# A nanobody against a MIP18 family-like protein, swap by swap

The surface this nanobody covers is made mostly of loops, with flanking helices, and mixes acidic side chains with aromatic and aliphatic ones. It belongs to a MIP18 family-like domain-containing protein from Thermogemmatispora.

Target sequence, possibly a single domain: MMTSTERLMQALAEVQDPELSISIVDMGLVQRLQEQEGQVTVELTLTSTGCPCADWIREDIEQRLLAEPGVREVKVVFSWERPWTPQRLTLRGRHALRQLGYALES

Starting nanobody: QVQLAESGGGLVQPGGSLRLSCSASGGSLPIPYMGWYRQAPGKQRELVASIITGGKVRTNYADSVKGRFTISRDNVEKRVYLEMNNLKPEDTAVYYCNAHQLIDEYWGQGTQVTVSS

Computed backbone of the complex, before any changes:
């Protein structure tokens, strides 16, 4: 039986980075996911502070999570306190970036 | 290393039209995001229009240019265009081509657009 948070994380995994078409979960963009009484907060760190896709990612997350049962409100927060690094990639995300031609140093 | 080159700027009367072009060269990685920014004297650089083609094509426009400007892209040649119609004096600025790849950001040298009667 999946918890509410596990279900919401699976839903987030369906949202793709619009630049790369790789799951935002596999890209390591999701820092925190919290749910309380239908209010969902998602904290993201993008790959750079100059990333121009933030609004599109927020809209996609909102649309996807609002489709889940019991979700009434979604708040997306961007954070750069801990900058994104390739260490945040999942194994699937690392594989997908290599397939696009990126050289990733472990 | 991506290098961006703009062309198409110039002097035009109010109500006129210009088409800016930017080509990307160098590097072997895809460039899913390209955009146009502008900077008038004494002002901060601002987004004009952007386009992303990594999956579903999406565009974004500054409110001040909606309905007058159109961004489009030729992915085969890694080239982006900005069609500017019904130009106004407040559109006068240096226009910069921009590209974004993962953590890297690239800028062109800029092309001057002057709208003056």
């Amino acid at each position: 039986m999946m918890t509410s948070t596990e279900r919401l994380m699976q839903a987030l995994a369906e949202v793709q980075d619009p630049e790369l078409s790789i799951s935002i979960v596999d890209m390591g963009l999701v820092q925190r996911l919290q749910e309380q009484e239908g209010q969902v907060t998602v904290e993201l760190t993008l790959t750079s502070t100059g990333c121009p896709c933030a609004d599109w990612i927020r809209e996609d997350i909102e649309q996807r999570l609002l489709a889940e049962p019991g979700v009434r409100e979604v708040k997306v927060v961007f954070s750069w306190e801990r900058p994104w690094t390739p260490q945040r990639l999942t194994l699937r995300g690392r594989h997908a970036l290599r397939q696009l031609g990126y050289a990733l140093e472990s | 290393q991506v290098q961006l080159a703009e062309s198409g700027g110039g002097l035009v009367q109010p109500g006129g039209s210009l088409r800016l072009s930017c080509s990307a060269s160098g590097g072997s990685l895809p460039i899913p995001y390209m955009g146009w920014y502008r900077q008038a004297p004494g002002k901060q650089r601002e987004l004009v229009a952007s386009i992303i083609t990594g999956g579903k094509v999406r565009t974004n426009y500054a409110d001040s240019v909606k309905g007058r400007f159109t961004i489009s892209r030729d992915n085969v040649e890694k080239r982006v265009y900005l069609e500017m119609n019904n130009l106004k004096p407040e559109d006068t600025a240096v226009y910069y081509c921009n590209a974004h790849q993962l953590i890297d950001e690239y800028w062109g040298q800029g092309t001057q657009v002057t709208v003056s009667s």

Numbering runs sequentially along each chain, not by an antibody scheme. All structures and binding changes here are computed, not measured in the lab. Each candidate is built from and compared with the baseline, the best design so far. Swaps always refer to the binder.

## Leu102Phe

The predicted call for Leu102Phe is that binding goes up. In CDR3, the leucine touches target Thr47 and Tyr102 and makes a backbone hydrogen bond to Thr47. Phenylalanine keeps the Tyr102 contact, reaches target Leu20, Trp84 and Leu97, and bonds through its backbone to Glu19 instead. Binder Ile103 loses its contacts, but the larger ring probably compensates by filling this hydrophobic hollow. This candidate becomes the baseline.

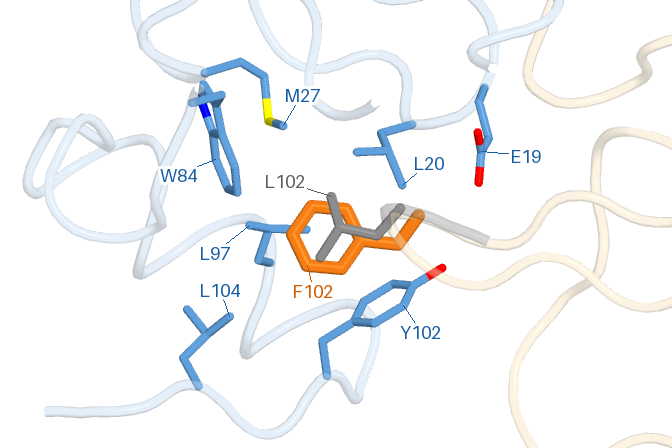
Leu102Phe near target Glu19, Leu20, Trp84, Leu97 and Tyr102, with the old side chain gray, the new one orange and target residues blue. These views use one predicted model apiece and draw its polar contacts as dashes; the text counts only contacts that most of the models share.

## Pro32Asn + Ile52Val

Once Pro32Asn + Ile52Val is introduced, the modelled interaction strengthens. In CDR1, asparagine stays against target Glu19 and adds a hydrogen bond to its backbone, which proline cannot donate. In CDR2, the smaller valine retains isoleucine's contacts with target Pro18, Glu19 and Trp56, while binder Gly54 gains a backbone bond to Pro18. Either swap could be responsible, and both carry forward.

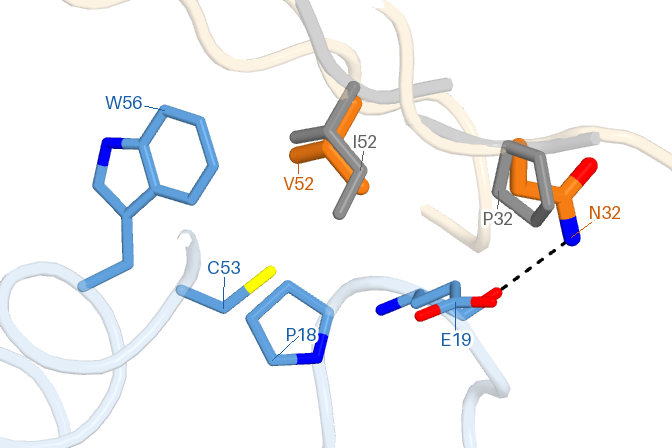
Pro32Asn + Ile52Val beside target Pro18, Glu19 and Trp56.

## Arg58Glu

If the binder acquires Arg58Glu, the complex is expected to be far less stable. The CDR2 arginine lies against target Trp56 and forms salt bridges with Glu59 and Asp60. Glutamate keeps only the tryptophan contact. The likely cost is twofold: the bridges go, and a negative charge now faces an acidic helix.

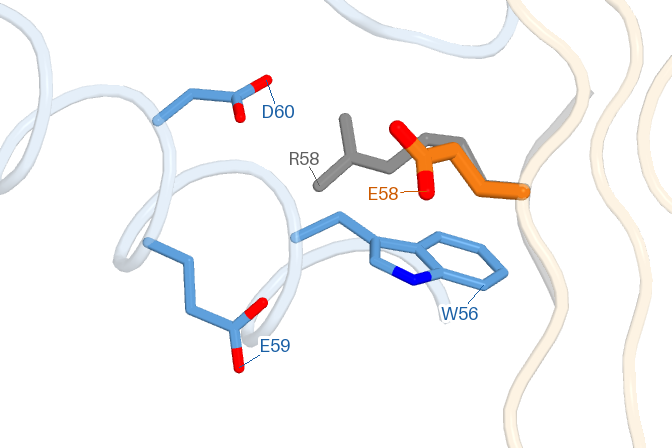
Arg58Glu beside target Trp56, Glu59 and Asp60.

## Leu29Ser

For Leu29Ser, the computed verdict is an impaired binder. The CDR1 leucine covers target Gly101 and Tyr102; serine keeps Tyr102 and bonds to the backbone of Ala103. Nearby contacts rearrange: binder Pro30 moves onto target Gly101 and Tyr102, Asn32 trades its bond to Glu19's backbone for one to the side chain, Tyr33 leaves Trp56, and Gly54 loses its Pro18 bond. Those losses may outweigh the gains.

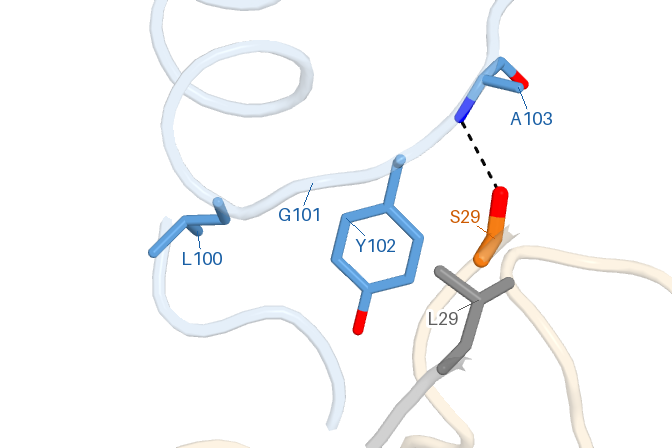
Leu29Ser near target Gly101, Tyr102 and Ala103.

## Asn32Tyr + Ser50Met + Gly55Gln + Phe102Val

With Asn32Tyr + Ser50Met + Gly55Gln + Phe102Val, predicted binding is sharply down. No reliable bound arrangement emerges, so the new contacts are unknown. The swaps enlarge residues facing target Glu19, Trp56 and Ser21 and remove the ring from the hydrophobic hollow. The blame cannot be divided.

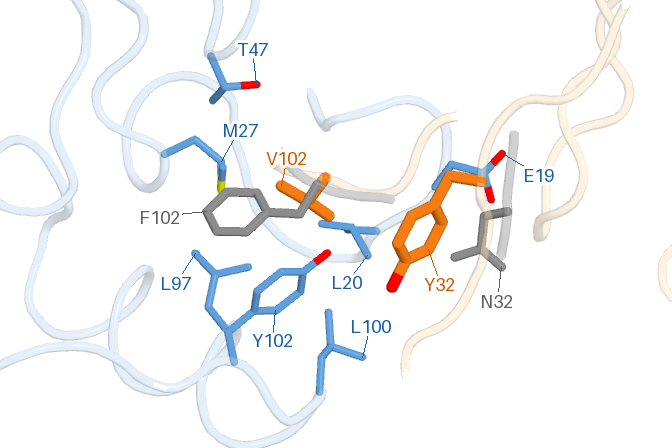
The Asn32Tyr and Phe102Val swaps with target Glu19, Met27, Leu97 and Tyr102.

## Leu29Ser + Ser50Glu + Gln101Leu + Glu105Asn

When Leu29Ser + Ser50Glu + Gln101Leu + Glu105Asn goes in, the predicted interaction strengthens. Ser29 still touches target Tyr102 and this time bonds to the backbone of Leu100, which binder Pro30 also meets. In CDR2, Glu50 rests on target Trp56, which serine only grazed. In CDR3, Leu101 turns glutamine's marginal contact with target Tyr102 into a fuller one, and Asn105 bonds to the backbone of target Gly50, where glutamate had no lasting partner. Binder Phe102 gives up target Leu20 but gains Leu104 and a backbone bond to Thr47.

All four swaps enter the baseline. Since Leu29Ser alone is unfavorable, its companions either outweigh it or change how it sits.

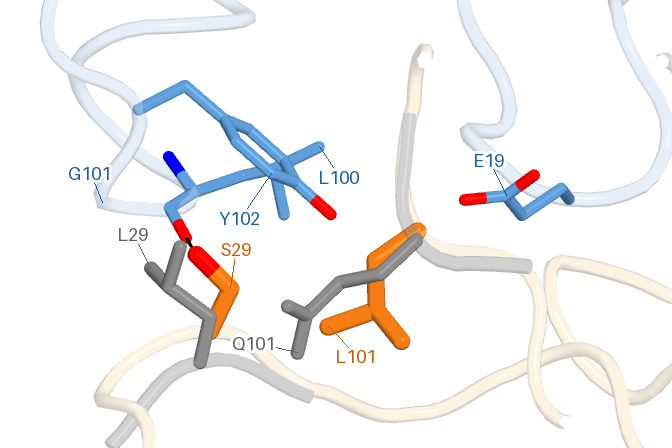
The Leu29Ser and Gln101Leu swaps near target Glu19, Leu100, Gly101 and Tyr102.

## His100Tyr

Given His100Tyr, the modelled complex is about as stable as before. The CDR3 histidine hydrogen-bonds to target Glu19 and lies against Cys51 and Pro52. Tyrosine keeps that packing, adds Gly50, and bonds to Thr47 and Ser48 instead. This looks like an even trade between polar rings, and the baseline keeps histidine.

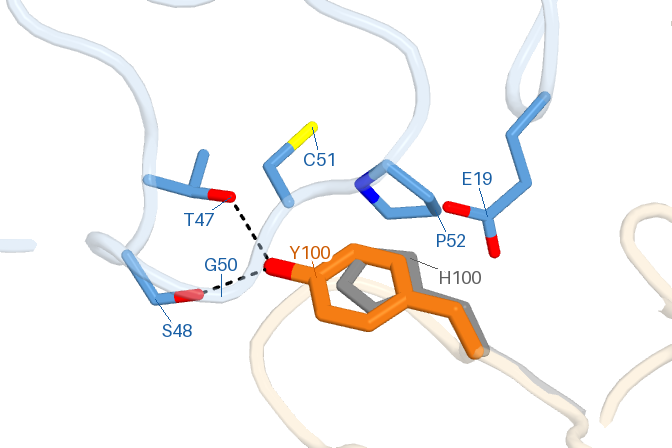
His100Tyr among target Glu19, Thr47, Ser48, Cys51 and Pro52.

## Glu50Asp + Phe102Tyr

The prediction for Glu50Asp + Phe102Tyr is a weaker binder. The shorter aspartate still reaches target Trp56, although binder framework residue Asn60 no longer does. The new tyrosine keeps phenylalanine's backbone bonds and most of its neighbors, losing target Leu104. A hydroxyl may be unwelcome in the hydrophobic hollow, but the swaps are not tested apart.

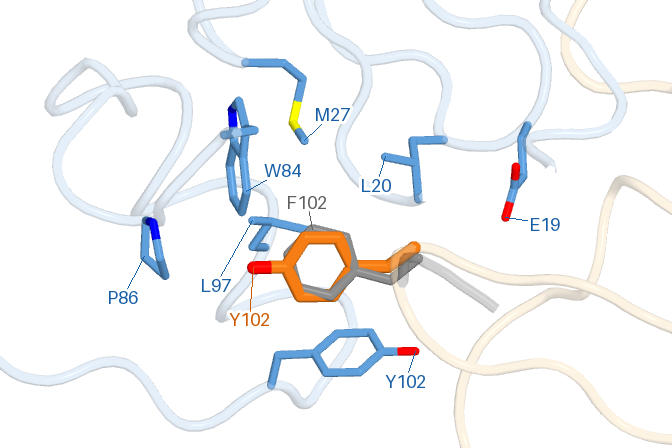
The Phe102Tyr swap among target Met27, Trp84, Leu97 and Tyr102.

## Leu101Ile

The computed call for Leu101Ile is that binding falls. Both isomers touch target Tyr102, but with isoleucine, binder Ser29 loses its bond to target Leu100, and Phe102 loses its Met27 contact and Thr47 bond. Branching next to the backbone may nudge CDR3 out of position.

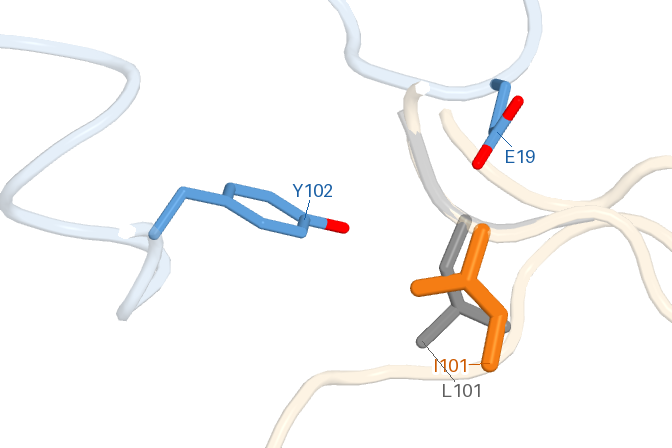
Leu101Ile beside target Glu19 and Tyr102.

## Phe102Pro + Asn105Lys

Once Phe102Pro + Asn105Lys is in place, the modelled interaction weakens greatly. Proline touches target Leu20 and Tyr102 and keeps the Thr47 bond, but leaves Met27, Trp84, Leu97 and Leu104. It also lacks a backbone NH, and the Glu19 bond disappears. Lysine merely brushes target Gly50, where asparagine had a hydrogen bond. Both changes plausibly contribute.

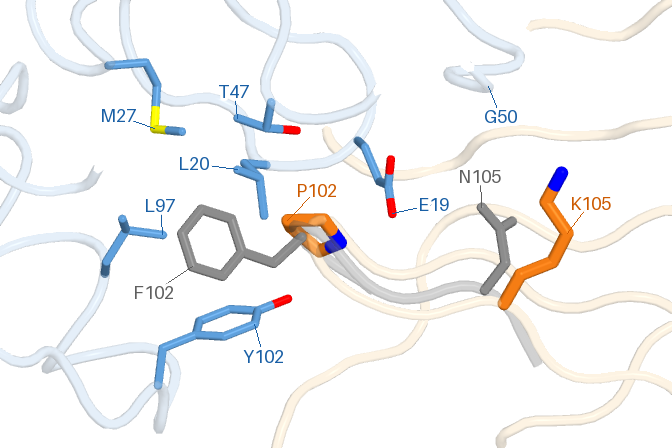
Phe102Pro + Asn105Lys with target Glu19, Leu20, Thr47, Gly50 and Tyr102.

## Glu50Pro + His100Tyr

Should the binder acquire Glu50Pro + His100Tyr, the complex is predicted to be much less stable. Tyrosine again exchanges target Glu19 for Thr47 and Ser48. Proline still touches target Trp56, but binder Asn60 leaves that ring and Gly54 loses its Pro18 bond. Because His100Tyr alone changes little, suspicion falls on proline, which may distort the strand leading into the CDR2 tip.

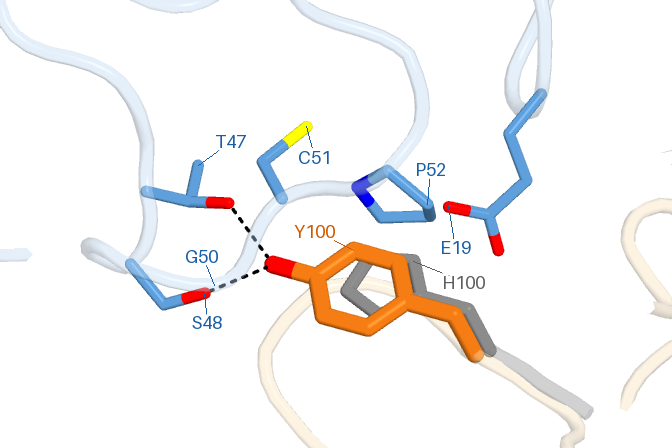
The His100Tyr swap near target Glu19, Thr47, Ser48, Cys51 and Pro52.

## His100Arg

His100Arg receives a computed verdict of severely impaired binding. Arginine keeps target Cys51 and Pro52, bonds to Thr47 and turns histidine's hydrogen bond with Glu19 into a salt bridge. Elsewhere, binder Arg58 loses its Glu59 bridge, Tyr33 leaves Trp56, and Phe102 loses its Thr47 bond. The long, charged side chain may satisfy its own partners at the expense of the wider fit.

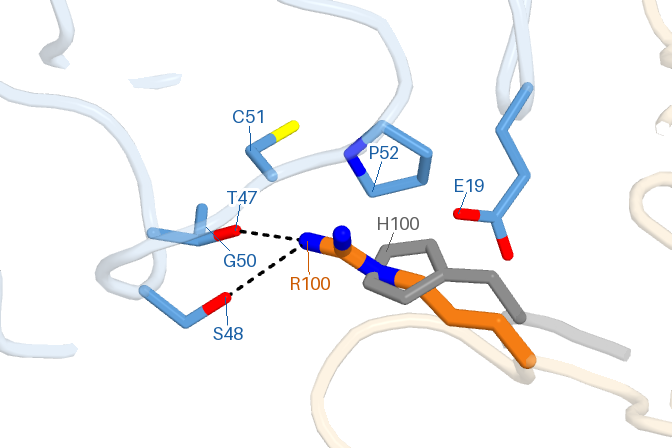
His100Arg among target Glu19, Thr47, Cys51 and Pro52.

## Asn32Asp + Gly54Asp + Gly55Ala + Asn105Gln

For Asn32Asp + Gly54Asp + Gly55Ala + Asn105Gln, predicted binding drops steeply. The complex cannot be modelled with confidence. All four original residues make hydrogen bonds, to target Glu19, Pro18, Ser21 or Gly50. New negative charge near Glu19 and the loss of flexible CDR2 glycines are possible causes, neither isolated here.

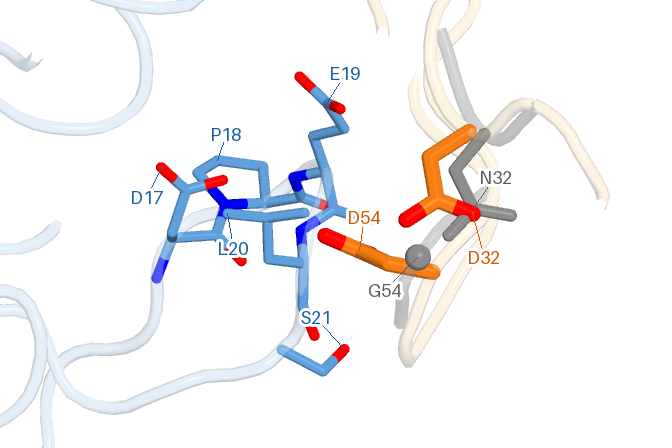
The Asn32Asp and Gly54Asp swaps, laid onto the baseline's pose, near target Asp17, Pro18, Glu19 and Ser21.

## Arg58Tyr + Phe102Tyr

After Arg58Tyr + Phe102Tyr, the interaction is expected to weaken greatly. Tyr58 touches target Pro18, Trp56 and Asp60 and hydrogen-bonds to Asp60, but cannot form arginine's salt bridges. The tyrosine at binder position 102 loses target Met27, and binder Leu101 slips off the target's Tyr102. Losing the positive charge is a likely cost, as with Arg58Glu, though the second swap may add to it.

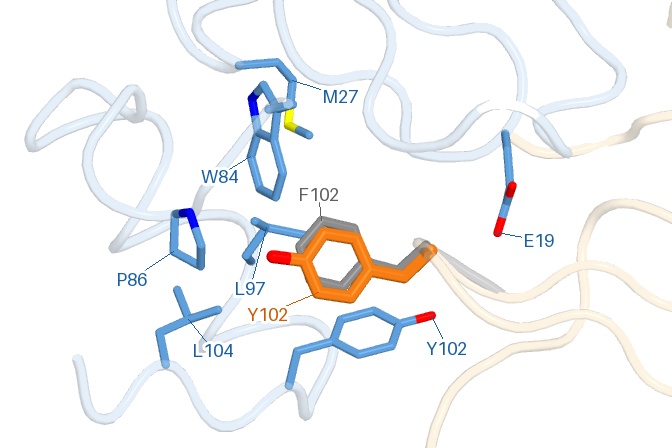
The Phe102Tyr swap among target Met27, Trp84, Leu97, Tyr102 and Leu104.

## Ser29Phe + Asn32Ser + Gly54Val + Phe102Ser

Assuming the binder takes on Ser29Phe + Asn32Ser + Gly54Val + Phe102Ser, the computed complex is far less stable. There is no trustworthy pose from which to read contacts. Serine probably leaves the hydrophobic hollow unfilled, but residues that bond to target Leu100, Glu19 and Pro18 change too, so the cause remains open.

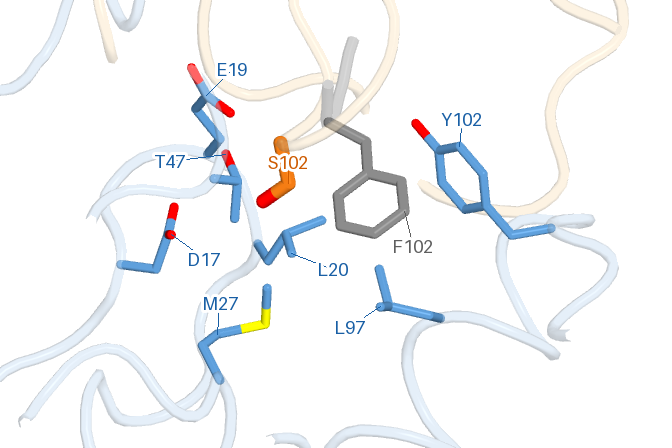
The Phe102Ser swap with target Glu19, Met27, Leu97 and Tyr102.

## His100Asp

The modelled verdict on His100Asp is a much poorer binder. Aspartate keeps target Pro52 but loses Cys51, and puts a negative charge beside Glu19 where histidine offered a hydrogen bond. Binder Asn105 also loses its bond to target Gly50. Repulsion probably contributes, although the arginine result suggests that this position prefers a ring to either charge.

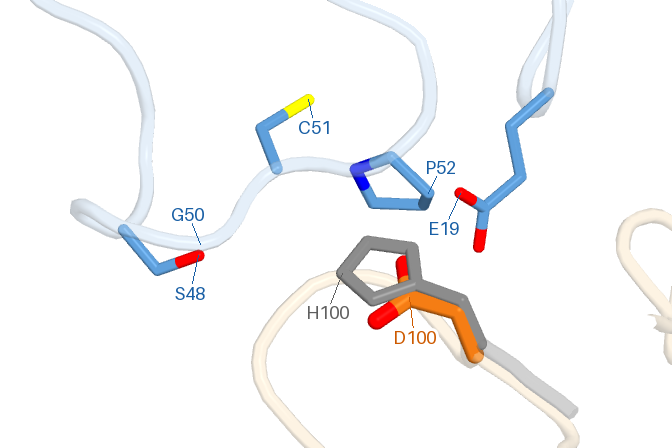
His100Asp beside target Glu19, Cys51 and Pro52.

## Ser29Asp + Arg58Ile

The call for Ser29Asp + Arg58Ile is a large fall in predicted binding. No dependable placement of the binder is found. Isoleucine cannot bridge to target Glu59 and Asp60, which fits the other replacements of Arg58, while aspartate puts charge where serine bonds to target Leu100's backbone. Their separate effects are unknown.

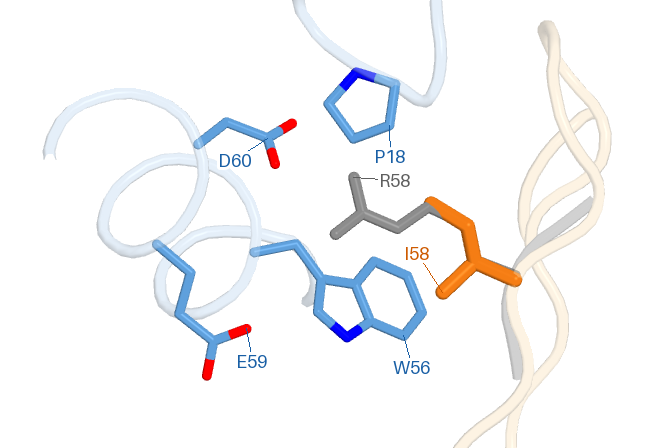
The Arg58Ile swap near target Trp56, Glu59 and Asp60.

## Gly55Asp

With Gly55Asp introduced, the modelled interaction persists essentially unaltered. At the CDR2 tip, aspartate keeps glycine's backbone bond to target Ser21 and adds one from its side chain. Neighboring binder Gly54 loses its bonds to target Pro18 and Ser21, perhaps cancelling the gain. The baseline keeps glycine.

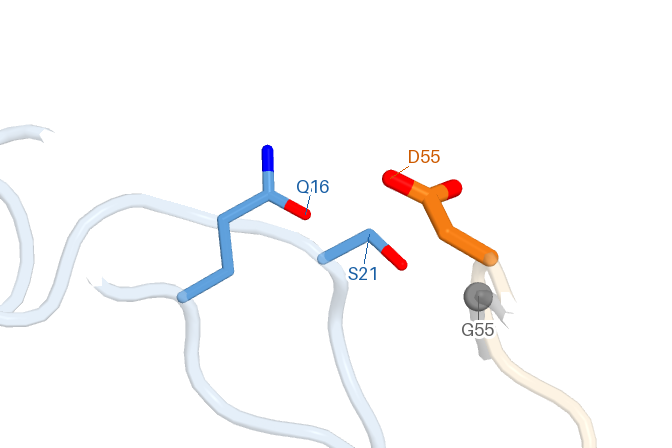
Gly55Asp beside target Gln16 and Ser21.

## The resulting design

The best design carries Leu29Ser + Pro32Asn + Ser50Glu + Ile52Val + Gln101Leu + Leu102Phe + Glu105Asn. It is predicted to bind far better than the starting nanobody, with a confidently modelled interface.

Its sequence: QVQLAESGGGLVQPGGSLRLSCSASGGSSPINYMGWYRQAPGKQRELVAEIVTGGKVRTNYADSVKGRFTISRDNVEKRVYLEMNNLKPEDTAVYYCNAHLFIDNYWGQGTQVTVSS

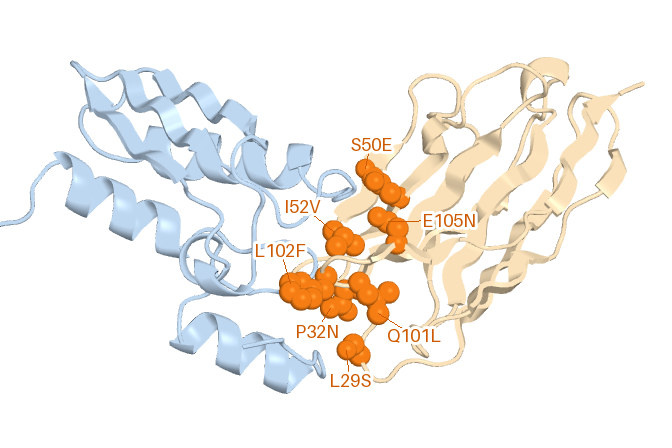
The whole final complex, with the target pale blue, the binder pale orange and side chains that differ from the start shown as orange spheres.

## What this target wants

The predictions favor phenylalanine at binder position 102, filling the hollow lined by target Met27, Trp84, Leu97, Tyr102 and Leu104, with leucine rather than isoleucine at 101. They favor arginine at 58, facing target Glu59 and Asp60, and a neutral polar ring, histidine or tyrosine, at 100, against target Cys51 and Pro52.

Around these anchors, binder Tyr33, Glu50, Val52 and Asn60 surround target Trp56, while the small or polar Ser29, Asn32, Gly54 and Asn105 hydrogen-bond to the target's backbone. The evidence for these is less direct, coming from contacts and combined swaps, and Ser29 is favored only in company. Position 55 tolerates aspartate.

The predictions argue against either charge at binder position 100 and against losing the positive charge at 58. More tentatively, they disfavor proline at 50 and smaller or more polar side chains at 102.